Q: The target is a bacterial TM2 domain protein, and the binder is an antibody Fv.

Target sequence: MTEQTINNFLLINSKYFDMSMMPEVKLLLQNADESMAQSIFAIEFKDPTTLLIISILLGTYGIDRFMLGDVGMGLLKLFTGGVCGILWIIDAVNIQQKTKEYNFNKLRSALSGYPMY

Starting design: VH: QVQLVQSGAEVKKPGASVKVSCKASGYTFTNFRMHWVRQAPGQGLEWMGTINPYDGTANYAQKFQGRVSMTRDTSTSTVYMELSSLRYEDTAVYYCARELVLPSKTRGGGYVFILLYWGQGTLVTVSS VL: QSVLTQPASVSGSPGQSITISCTGTSSDIGGYDGISWYQQHPGKAPKLMIYEDSNRLSGVSSRFSGSKSGNTASLTISGLQAEDEADYYCFSSISDNTFVFGGGTKLTVL

Computed backbone of the complex, before any changes:
Amino acid sequence: MTEQTINNFLLINSKYFDMSMMPEVKLLLQNADESMAQSIFAIEFKDPTTLLIISILLGTYGIDRFMLGDVGMGLLKLFTGGVCGILWIIDAVNIQQKTKEYNFNKLRSALSGYPMY
Amino acid sequence: QVQLVQSGAEVKKPGASVKVSCKASGYTFTNFRMHWVRQAPGQGLEWMGTINPYDGTANYAQKFQGRVSMTRDTSTSTVYMELSSLRYEDTAVYYCARELVLPSKTRGGGYVFILLYWGQGTLVTVSS
Amino acid sequence: QSVLTQPASVSGSPGQSITISCTGTSSDIGGYDGISWYQQHPGKAPKLMIYEDSNRLSGVSSRFSGSKSGNTASLTISGLQAEDEADYYCFSSISDNTFVFGGGTKLTVL
Repeated sequence: MTEQTINNFLLINSKYFDMSMMPEVKLLLQNADESMAQSIFAIEFKDPTTLLIISILLGTYGIDRFMLGDVGMGLLKLFTGGVCGILWIIDAVNIQQKTKEYNFNKLRSALSGYPMY
Repeated sequence: QVQLVQSGAEVKKPGASVKVSCKASGYTFTNFRMHWVRQAPGQGLEWMGTINPYDGTANYAQKFQGRVSMTRDTSTSTVYMELSSLRYEDTAVYYCARELVLPSKTRGGGYVFILLYWGQGTLVTVSS
Repeated sequence: QSVLTQPASVSGSPGQSITISCTGTSSDIGGYDGISWYQQHPGKAPKLMIYEDSNRLSGVSSRFSGSKSGNTASLTISGLQAEDEADYYCFSSISDNTFVFGGGTKLTVL
């Protein structure tokens, strides 16, 4: 993609990615065809701050895990009652980083398309 | 941030086995292949193989086929390389390197495989 | 069997340009993926410089350039500096699952 398209994408979306992953995000964008620009601007990334709030308030029900696609762990938190507290605390500490990882993987899959089955 | 932290140096006797670990952090472990590359003292880089941590599938260089085993533990985000029937020639620094796959600029529908992040290296010395 | 052949060493004076070659002996160098170039200083892990023959990684000096013609890829370093003294390796993907490094070239800055 052109430098202008990359800068516009990052102006809108940089908050959804870990700063340490920014070189990889730029590499993926630089090597992507310009025809994909409309597709990547349509991607809905998950807000790390919103997930943190949800994890603090609703984390004992596993909603934070379900939002990131971790159905197994979400079900574990739901059926153990979340009263355990340990998983709730661990997830609340890590949720912003995991959300940024989820967003990166969503972008990588859209641009690269290389399957990791 | 992406980090690859390898196990410490090892000294082994000929005929033994060595298992080197590489602990990954700062990214989704199962979404990126891990490569193993070695370098004998004063020699060049030698590609040994790659592992897909999603399903544990590994591909080895022909030279090491039958002596190398690459595994992973998704619960600890760690890959392992085990080299058996060690010889003096296996004395080397062993690196893990995380792959990034890019779309090809010149071949539509093609891929480019780069080794963007490297571990610190693990010296394995084979000495009697 | 795929082999990437590099000269064992090259040397140049500060400010000069040098070129490091990478030649495929079984025509693999031009057949599958582009060539990547890695720089390695003593005691450190390799560092990616160039990928897909000529694409410079962000943060790599514009003094480094890559090209490919036929079965030979080339890394050119212009305005040679003392810090460029290192080992250089070409790298190719033979398939999605099989890879090879060149033998390596030691660059000495006189």

How does the antibody sit?

A: Structures and outcomes here are all predictions from a model, untested by experiment. Numbering runs sequentially along each chain, not by an antibody scheme. Heavy CDR-H3 lies against target Glu24, Leu27, Leu28, Asn31 and Tyr114. CDR-H1 meets target Glu101, Phe104, Asn105 and Arg108, while CDR-H2 reaches target Tyr117. Light Tyr51 and Leu57 help cover target Leu27.

Q: What happens with heavy P103M and K105D?

A: The pair is computed to be unfavorable. Both original CDR-H3 residues rest against target Asn31, and afterward the antibody cannot be placed reliably. Losing proline's rigidity or reversing the lysine's charge may unsettle the loop.

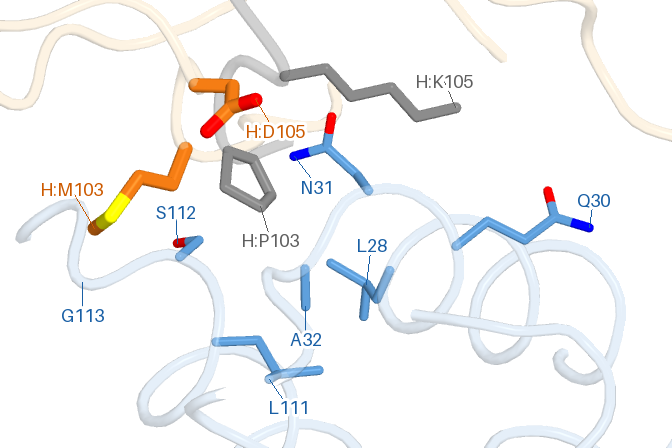
Heavy P103M and K105D near target Asn31 and Ala32, with old side chains gray, new ones orange and target residues blue. Here and below, any dashes link polar atoms that lie close in one sampled model; the text counts only contacts that most of the models share.

Q: And heavy N31G with Y111H?

A: This is computed to be favorable and becomes the best design so far. Heavy position 31 trades a hydrogen bond to target Asn105 for one from its backbone to Arg108. Heavy His111 keeps the tyrosine's contact with target Tyr114 and adds a hydrogen bond to the Ser112 backbone. Smaller residues may let both loops settle closer, though neither change is isolated.

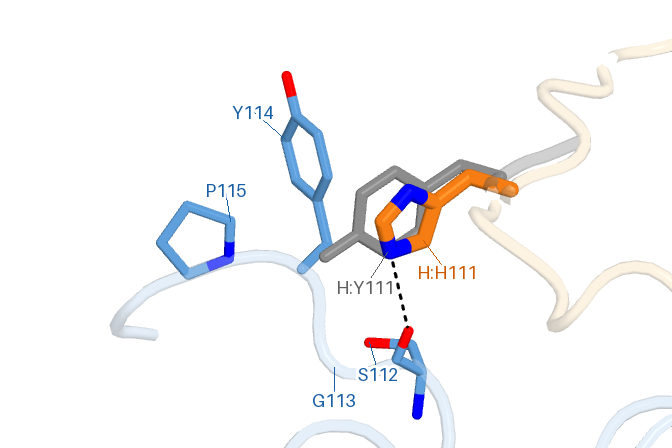
Heavy Y111H beside target Ser112 and Tyr114.

Q: Building on that, what about heavy Y27K and V101W with light Y51L?

A: Together they are computed to be unfavorable. Heavy Lys27 reaches target Gln97, and heavy Trp101 spreads beyond target Tyr114 to Arg108, Pro115 and Met116. But light Leu51, lacking a hydroxyl, loses the hydrogen bond to target Asn31, and heavy His111 loses its bond too. The added surface apparently does not compensate.

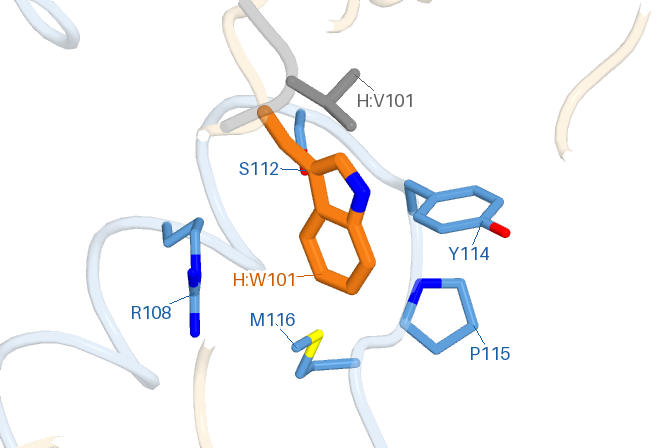
Heavy V101W among target Arg108, Tyr114, Pro115 and Met116.

Q: How do heavy R98K and Y117H fare?

A: The computed effect is about neutral, so the best design so far stays. Lysine preserves the arginine's salt bridge to target Glu24, while histidine gives up the tyrosine's hydrogen bond to it. New contacts, including heavy Phe32 against that glutamate, may offset the loss.

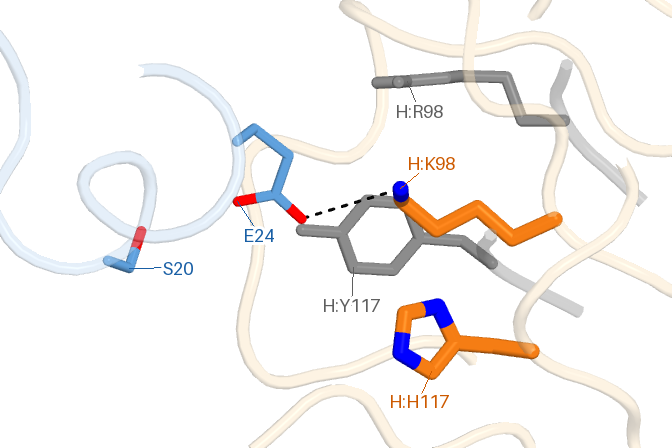
Heavy R98K and Y117H near target Ser20 and Glu24.

Q: What about heavy R33L and V101S?

A: These are computed to be strongly unfavorable. In the best design so far both residues touch target Tyr114, the arginine also through a hydrogen bond. The variant has no dependable placement, perhaps because leucine cannot make that bond and serine offers the ring little nonpolar surface.

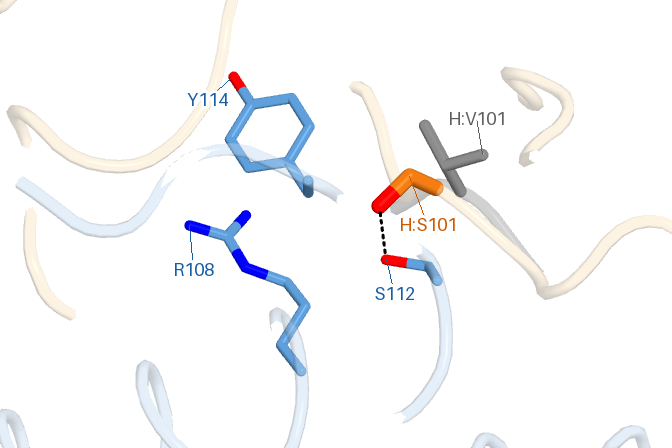
Heavy V101S near target Arg108, Ser112 and Tyr114.

Q: Suppose we make heavy P103T and H111Y?

A: That combination is computed to be unfavorable. Heavy Thr103 bonds through its backbone to target Asn31 but lacks the proline's contact with Ala32. The restored tyrosine still meets target Tyr114, without the histidine's bond to Ser112. Either loss could matter.

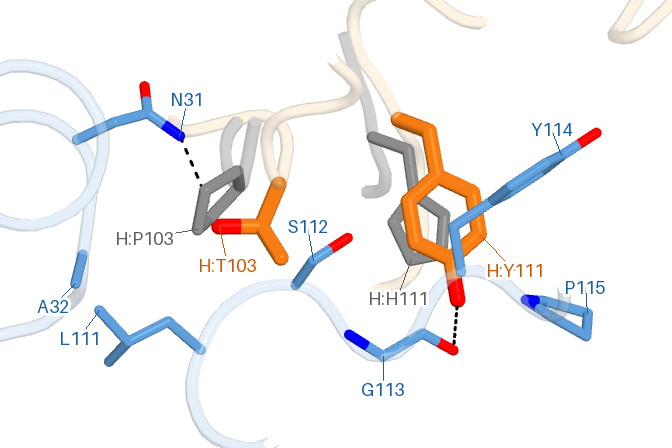
Heavy P103T and H111Y near target Asn31, Ala32, Ser112 and Tyr114.

Q: What do heavy R33Q, L102M and Y117P do?

A: Their computed effect is strongly unfavorable, and the complex becomes uncertain. The original residues hold target Tyr114, the Leu27 and Leu28 patch, and Glu24, respectively. Several anchors are altered at once, and proline may also distort the base of CDR-H3.

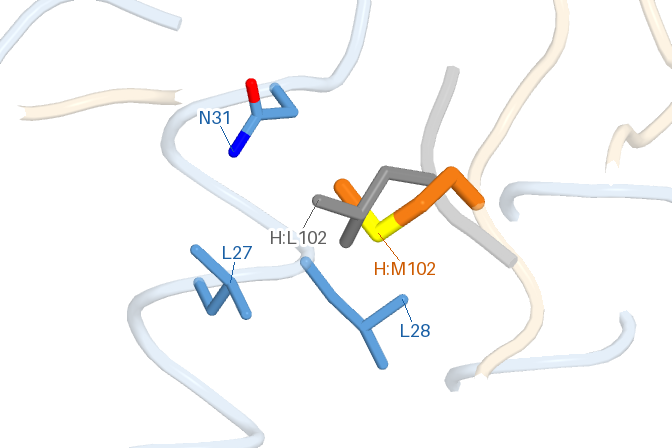
Heavy L102M by target Leu27, Leu28 and Asn31.

Q: And heavy T28P, G31Q and P103T?

A: This set is computed to be very unfavorable. Heavy Pro28 touches target Glu101 without the threonine's hydrogen bond, and heavy Gln31 meets target Asn105 instead of bonding to Arg108. Heavy Thr103 gains hydrogen bonds, but heavy Tyr117 and light Tyr51 lose theirs, suggesting a disturbance across the interface.

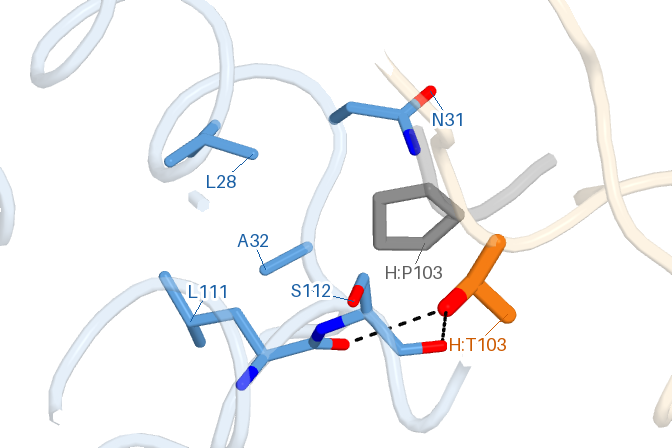
Heavy P103T near target Asn31, Leu111 and Ser112.

Q: What of heavy I114F with light E52S and D96E?

A: The design is computed to be much less favorable. The original residues only graze target Leu27, Asn31 and Tyr114, respectively, and their replacements make no lasting contact. Heavy Pro103 and Lys105 also leave target Asn31, so these peripheral positions may support the shape of CDR-H3.

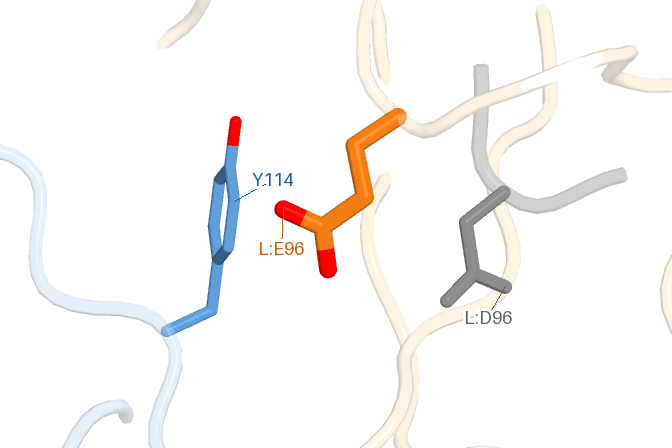
Light D96E near target Tyr114.

Q: How about heavy L100Y and V101R?

A: The two are computed to be unfavorable. Where leucine makes only glancing contacts, heavy Tyr100 lies against target Glu24, Leu27 and Phe104 and bonds to the Glu24 backbone. Heavy Arg101 still meets target Tyr114, but heavy His111 loses both Tyr114 and its Ser112 bond. The larger residues may displace their neighbors.

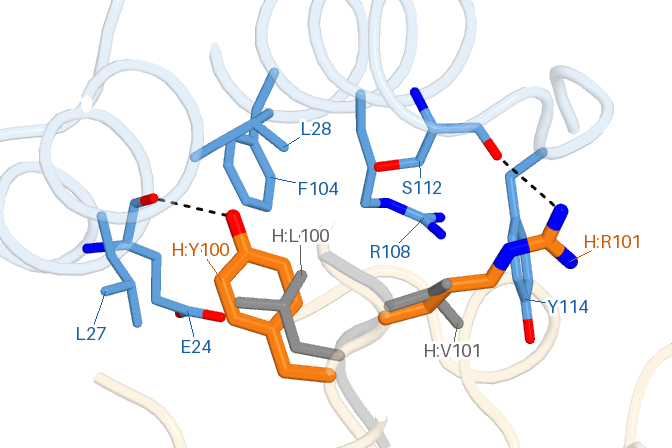
Heavy L100Y and V101R among target Glu24, Leu27, Phe104 and Tyr114.

Q: What follows from heavy R33I and L116N with light D96Y?

A: A strongly unfavorable result is computed, with no trustworthy arrangement of the complex. Isoleucine cannot reproduce the arginine's hydrogen bond to target Tyr114, which light Asp96 also brushes, and heavy Leu116 originally rests on target Glu24. The individual effects cannot be separated.

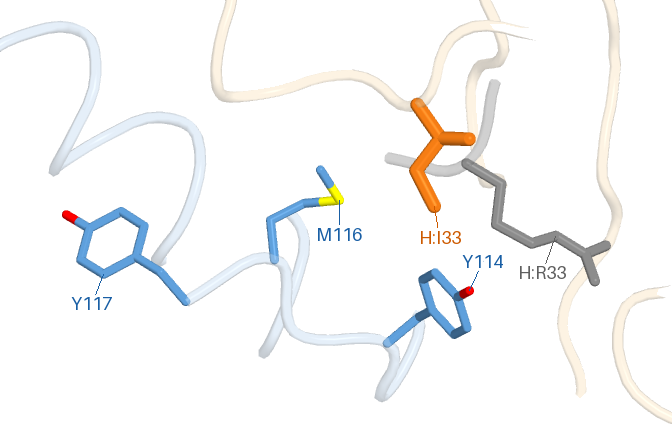
Heavy R33I near target Tyr114, Met116 and Tyr117.

Q: And heavy Y54R with light Y51L?

A: This pairing is computed to be unfavorable. Heavy Arg54 keeps the contact with target Tyr117 and adds a bond to its backbone. Light Leu51 again loses the tyrosine's hold on target Leu27 and Asn31, and the heavy His111 bond disappears. The repetition suggests that light Tyr51 is useful, although it never changes alone.

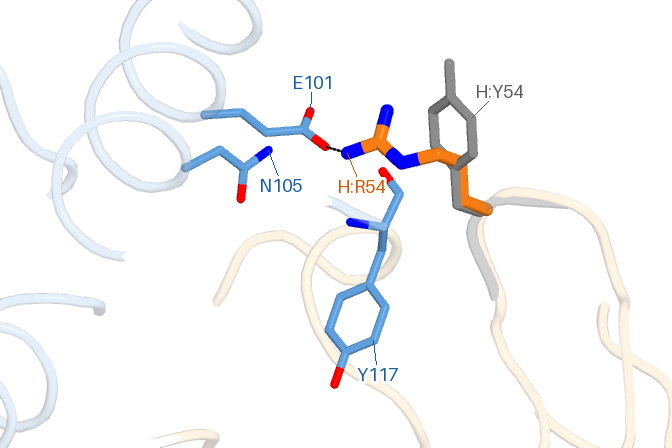
Heavy Y54R near target Tyr117, with the old binder laid onto the new pose.

Q: What about heavy Y27W, F32L and Y54F?

A: The trio is computed to be favorable, making this the best design so far. Heavy Tyr27 hardly reaches target Glu101, whereas the broader tryptophan ring lies against Ser20, Met21, Glu101 and Phe104. Heavy Leu32 keeps target Arg108 but releases Phe104, and heavy Phe54 keeps target Tyr117. Better nonpolar packing may outweigh the loss of the heavy Arg98 salt bridge and His111 hydrogen bond.

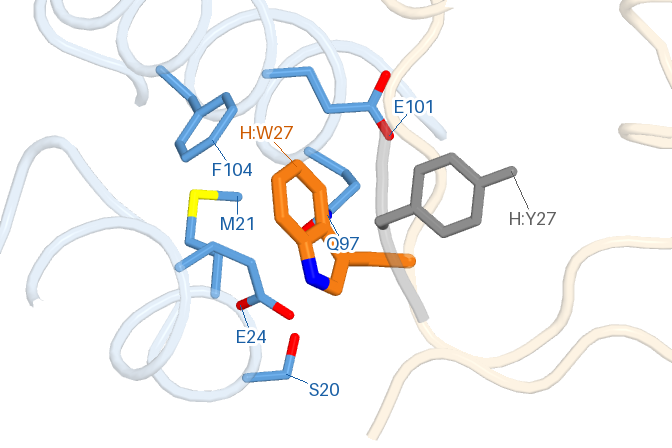
Heavy Y27W among target Ser20, Met21, Glu101 and Phe104, with the old binder laid onto the new pose.

Q: From there, what do heavy W27Y, F54Y and P103R do?

A: They are computed to be roughly neutral, and are not carried forward. Heavy Tyr27 loses most of the tryptophan's contact, while heavy Tyr54 still meets target Tyr117. The antibody shifts, and heavy Arg103 reaches target Met36 and Ser112 and bonds to the Leu111 backbone. This may compensate, so the tryptophan does not appear indispensable.

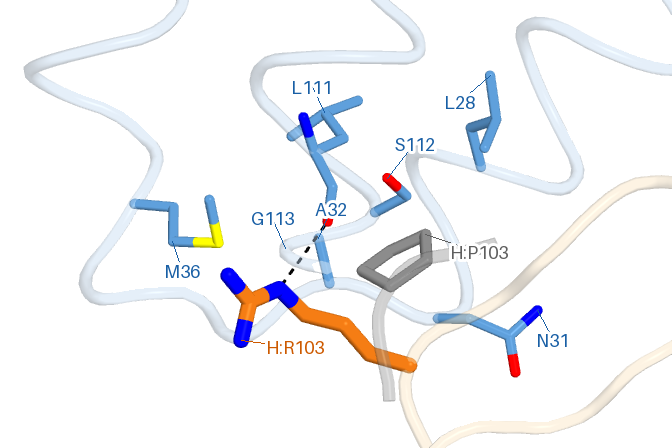
Heavy P103R near target Met36, Leu111 and Ser112.

Q: And heavy G31V with H111T?

A: Here the computed outcome is strongly unfavorable. Heavy Val31 keeps the backbone bond to target Arg108 and adds contact with Glu101 and Phe104, but heavy Leu32 loses Arg108. Heavy Thr111 bonds to the target Ser112 backbone yet leaves Tyr114, as does light Asp96. Uncovering that ring may be costly.

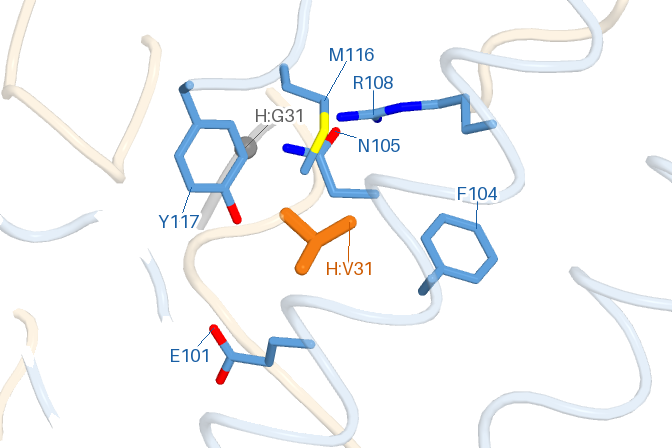
Heavy G31V near target Glu101, Phe104 and Arg108.

Q: How do heavy W27F, V101L and G109Y fare?

A: They are computed to be highly unfavorable, leaving the binding position unresolved. Phenylalanine offers less surface to target Met21 and Phe104, leucine reshapes the contact with Tyr114, and tyrosine replaces a glycine that skims Ser112. Crowding in CDR-H3 is one possible cause.

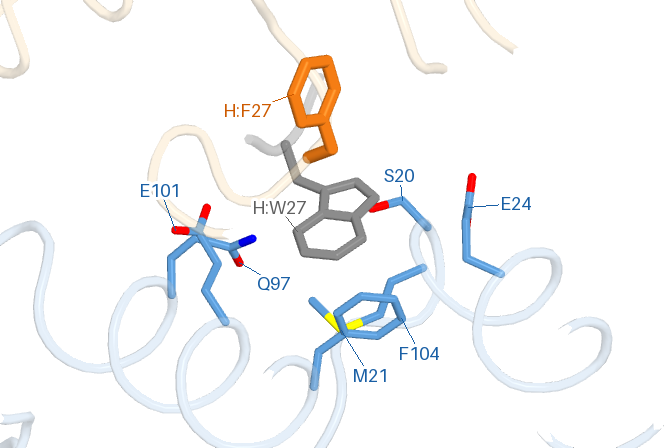
Heavy W27F near target Met21, Glu101 and Phe104, with the variant laid onto the earlier design's pose.

Q: What about heavy F54G, L100F and P103L?

A: These changes are computed to be strongly unfavorable. Glycine nearly abandons target Tyr117. Heavy Phe100 extends from target Phe104 to Glu24, Leu27 and Leu28, while heavy Leu103 bonds through its backbone to target Asn31 but loses the proline's fit against Leu28, Ala32 and Leu111. The heavy Gly31 bond to target Arg108 also goes, so gains in one place seem outweighed elsewhere.

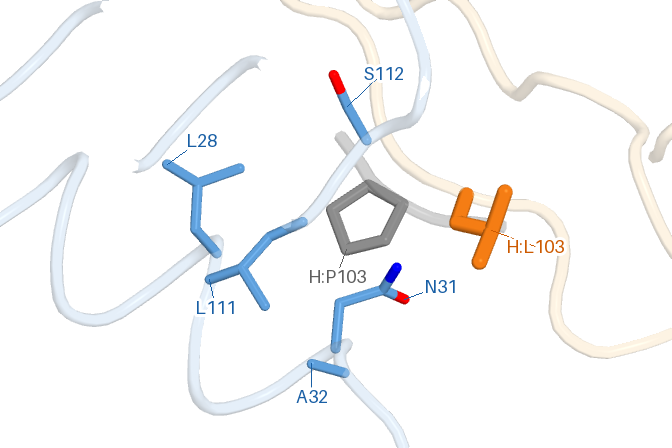
Heavy P103L near target Leu28, Asn31, Ala32 and Ser112.

Q: Which design is best overall?

A: The one carrying heavy Y27W, N31G, F32L, Y54F and Y111H, with the light chain unchanged. It is computed to be far more favorable than the start, with moderate confidence in its interface.

Final design: VH: QVQLVQSGAEVKKPGASVKVSCKASGWTFTGLRMHWVRQAPGQGLEWMGTINPFDGTANYAQKFQGRVSMTRDTSTSTVYMELSSLRYEDTAVYYCARELVLPSKTRGGGHVFILLYWGQGTLVTVSS VL: QSVLTQPASVSGSPGQSITISCTGTSSDIGGYDGISWYQQHPGKAPKLMIYEDSNRLSGVSSRFSGSKSGNTASLTISGLQAEDEADYYCFSSISDNTFVFGGGTKLTVL

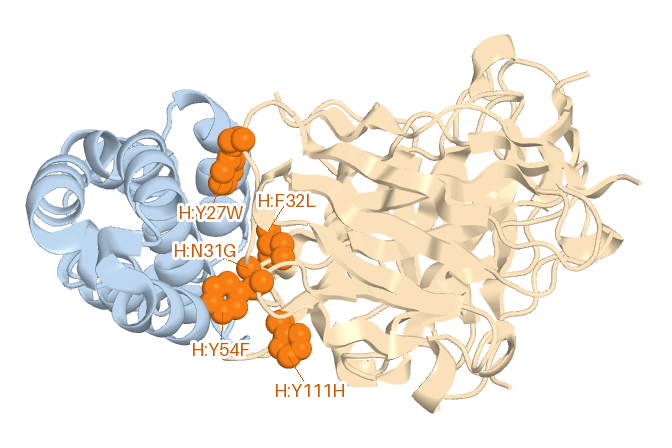
The final complex, with the target pale blue, the binder pale orange and side chains that differ from the start as orange spheres.

Q: What does this target want from a binder?

A: Because the changes come in groups, single-position preferences are inferences. In CDR-H1, the predictions favor a broad ring at heavy 27 against target Met21 and Phe104, with glycine at 31 and leucine at 32 beside target Arg108. An aromatic at heavy 54 suits target Tyr117.

In CDR-H3, they favor modest nonpolar residues, Leu100, Val101, Leu102 and Pro103, across target Phe104, Tyr114, Leu27 and Leu28, though arginine at heavy 103 appears tolerable in a shifted pose. Heavy His111 and Phe113 help cover target Tyr114. Tyrosines at heavy 117 and light 51 supply hydrogen bonds to target Glu24 and Asn31.

The predictions argue against bulkier residues at heavy 31, 100 and 101, uncovering target Tyr114, and replacing heavy Arg33 or light Tyr51. Added contacts often accompany losses nearby, so the favored designs are those whose loops fit the surface together.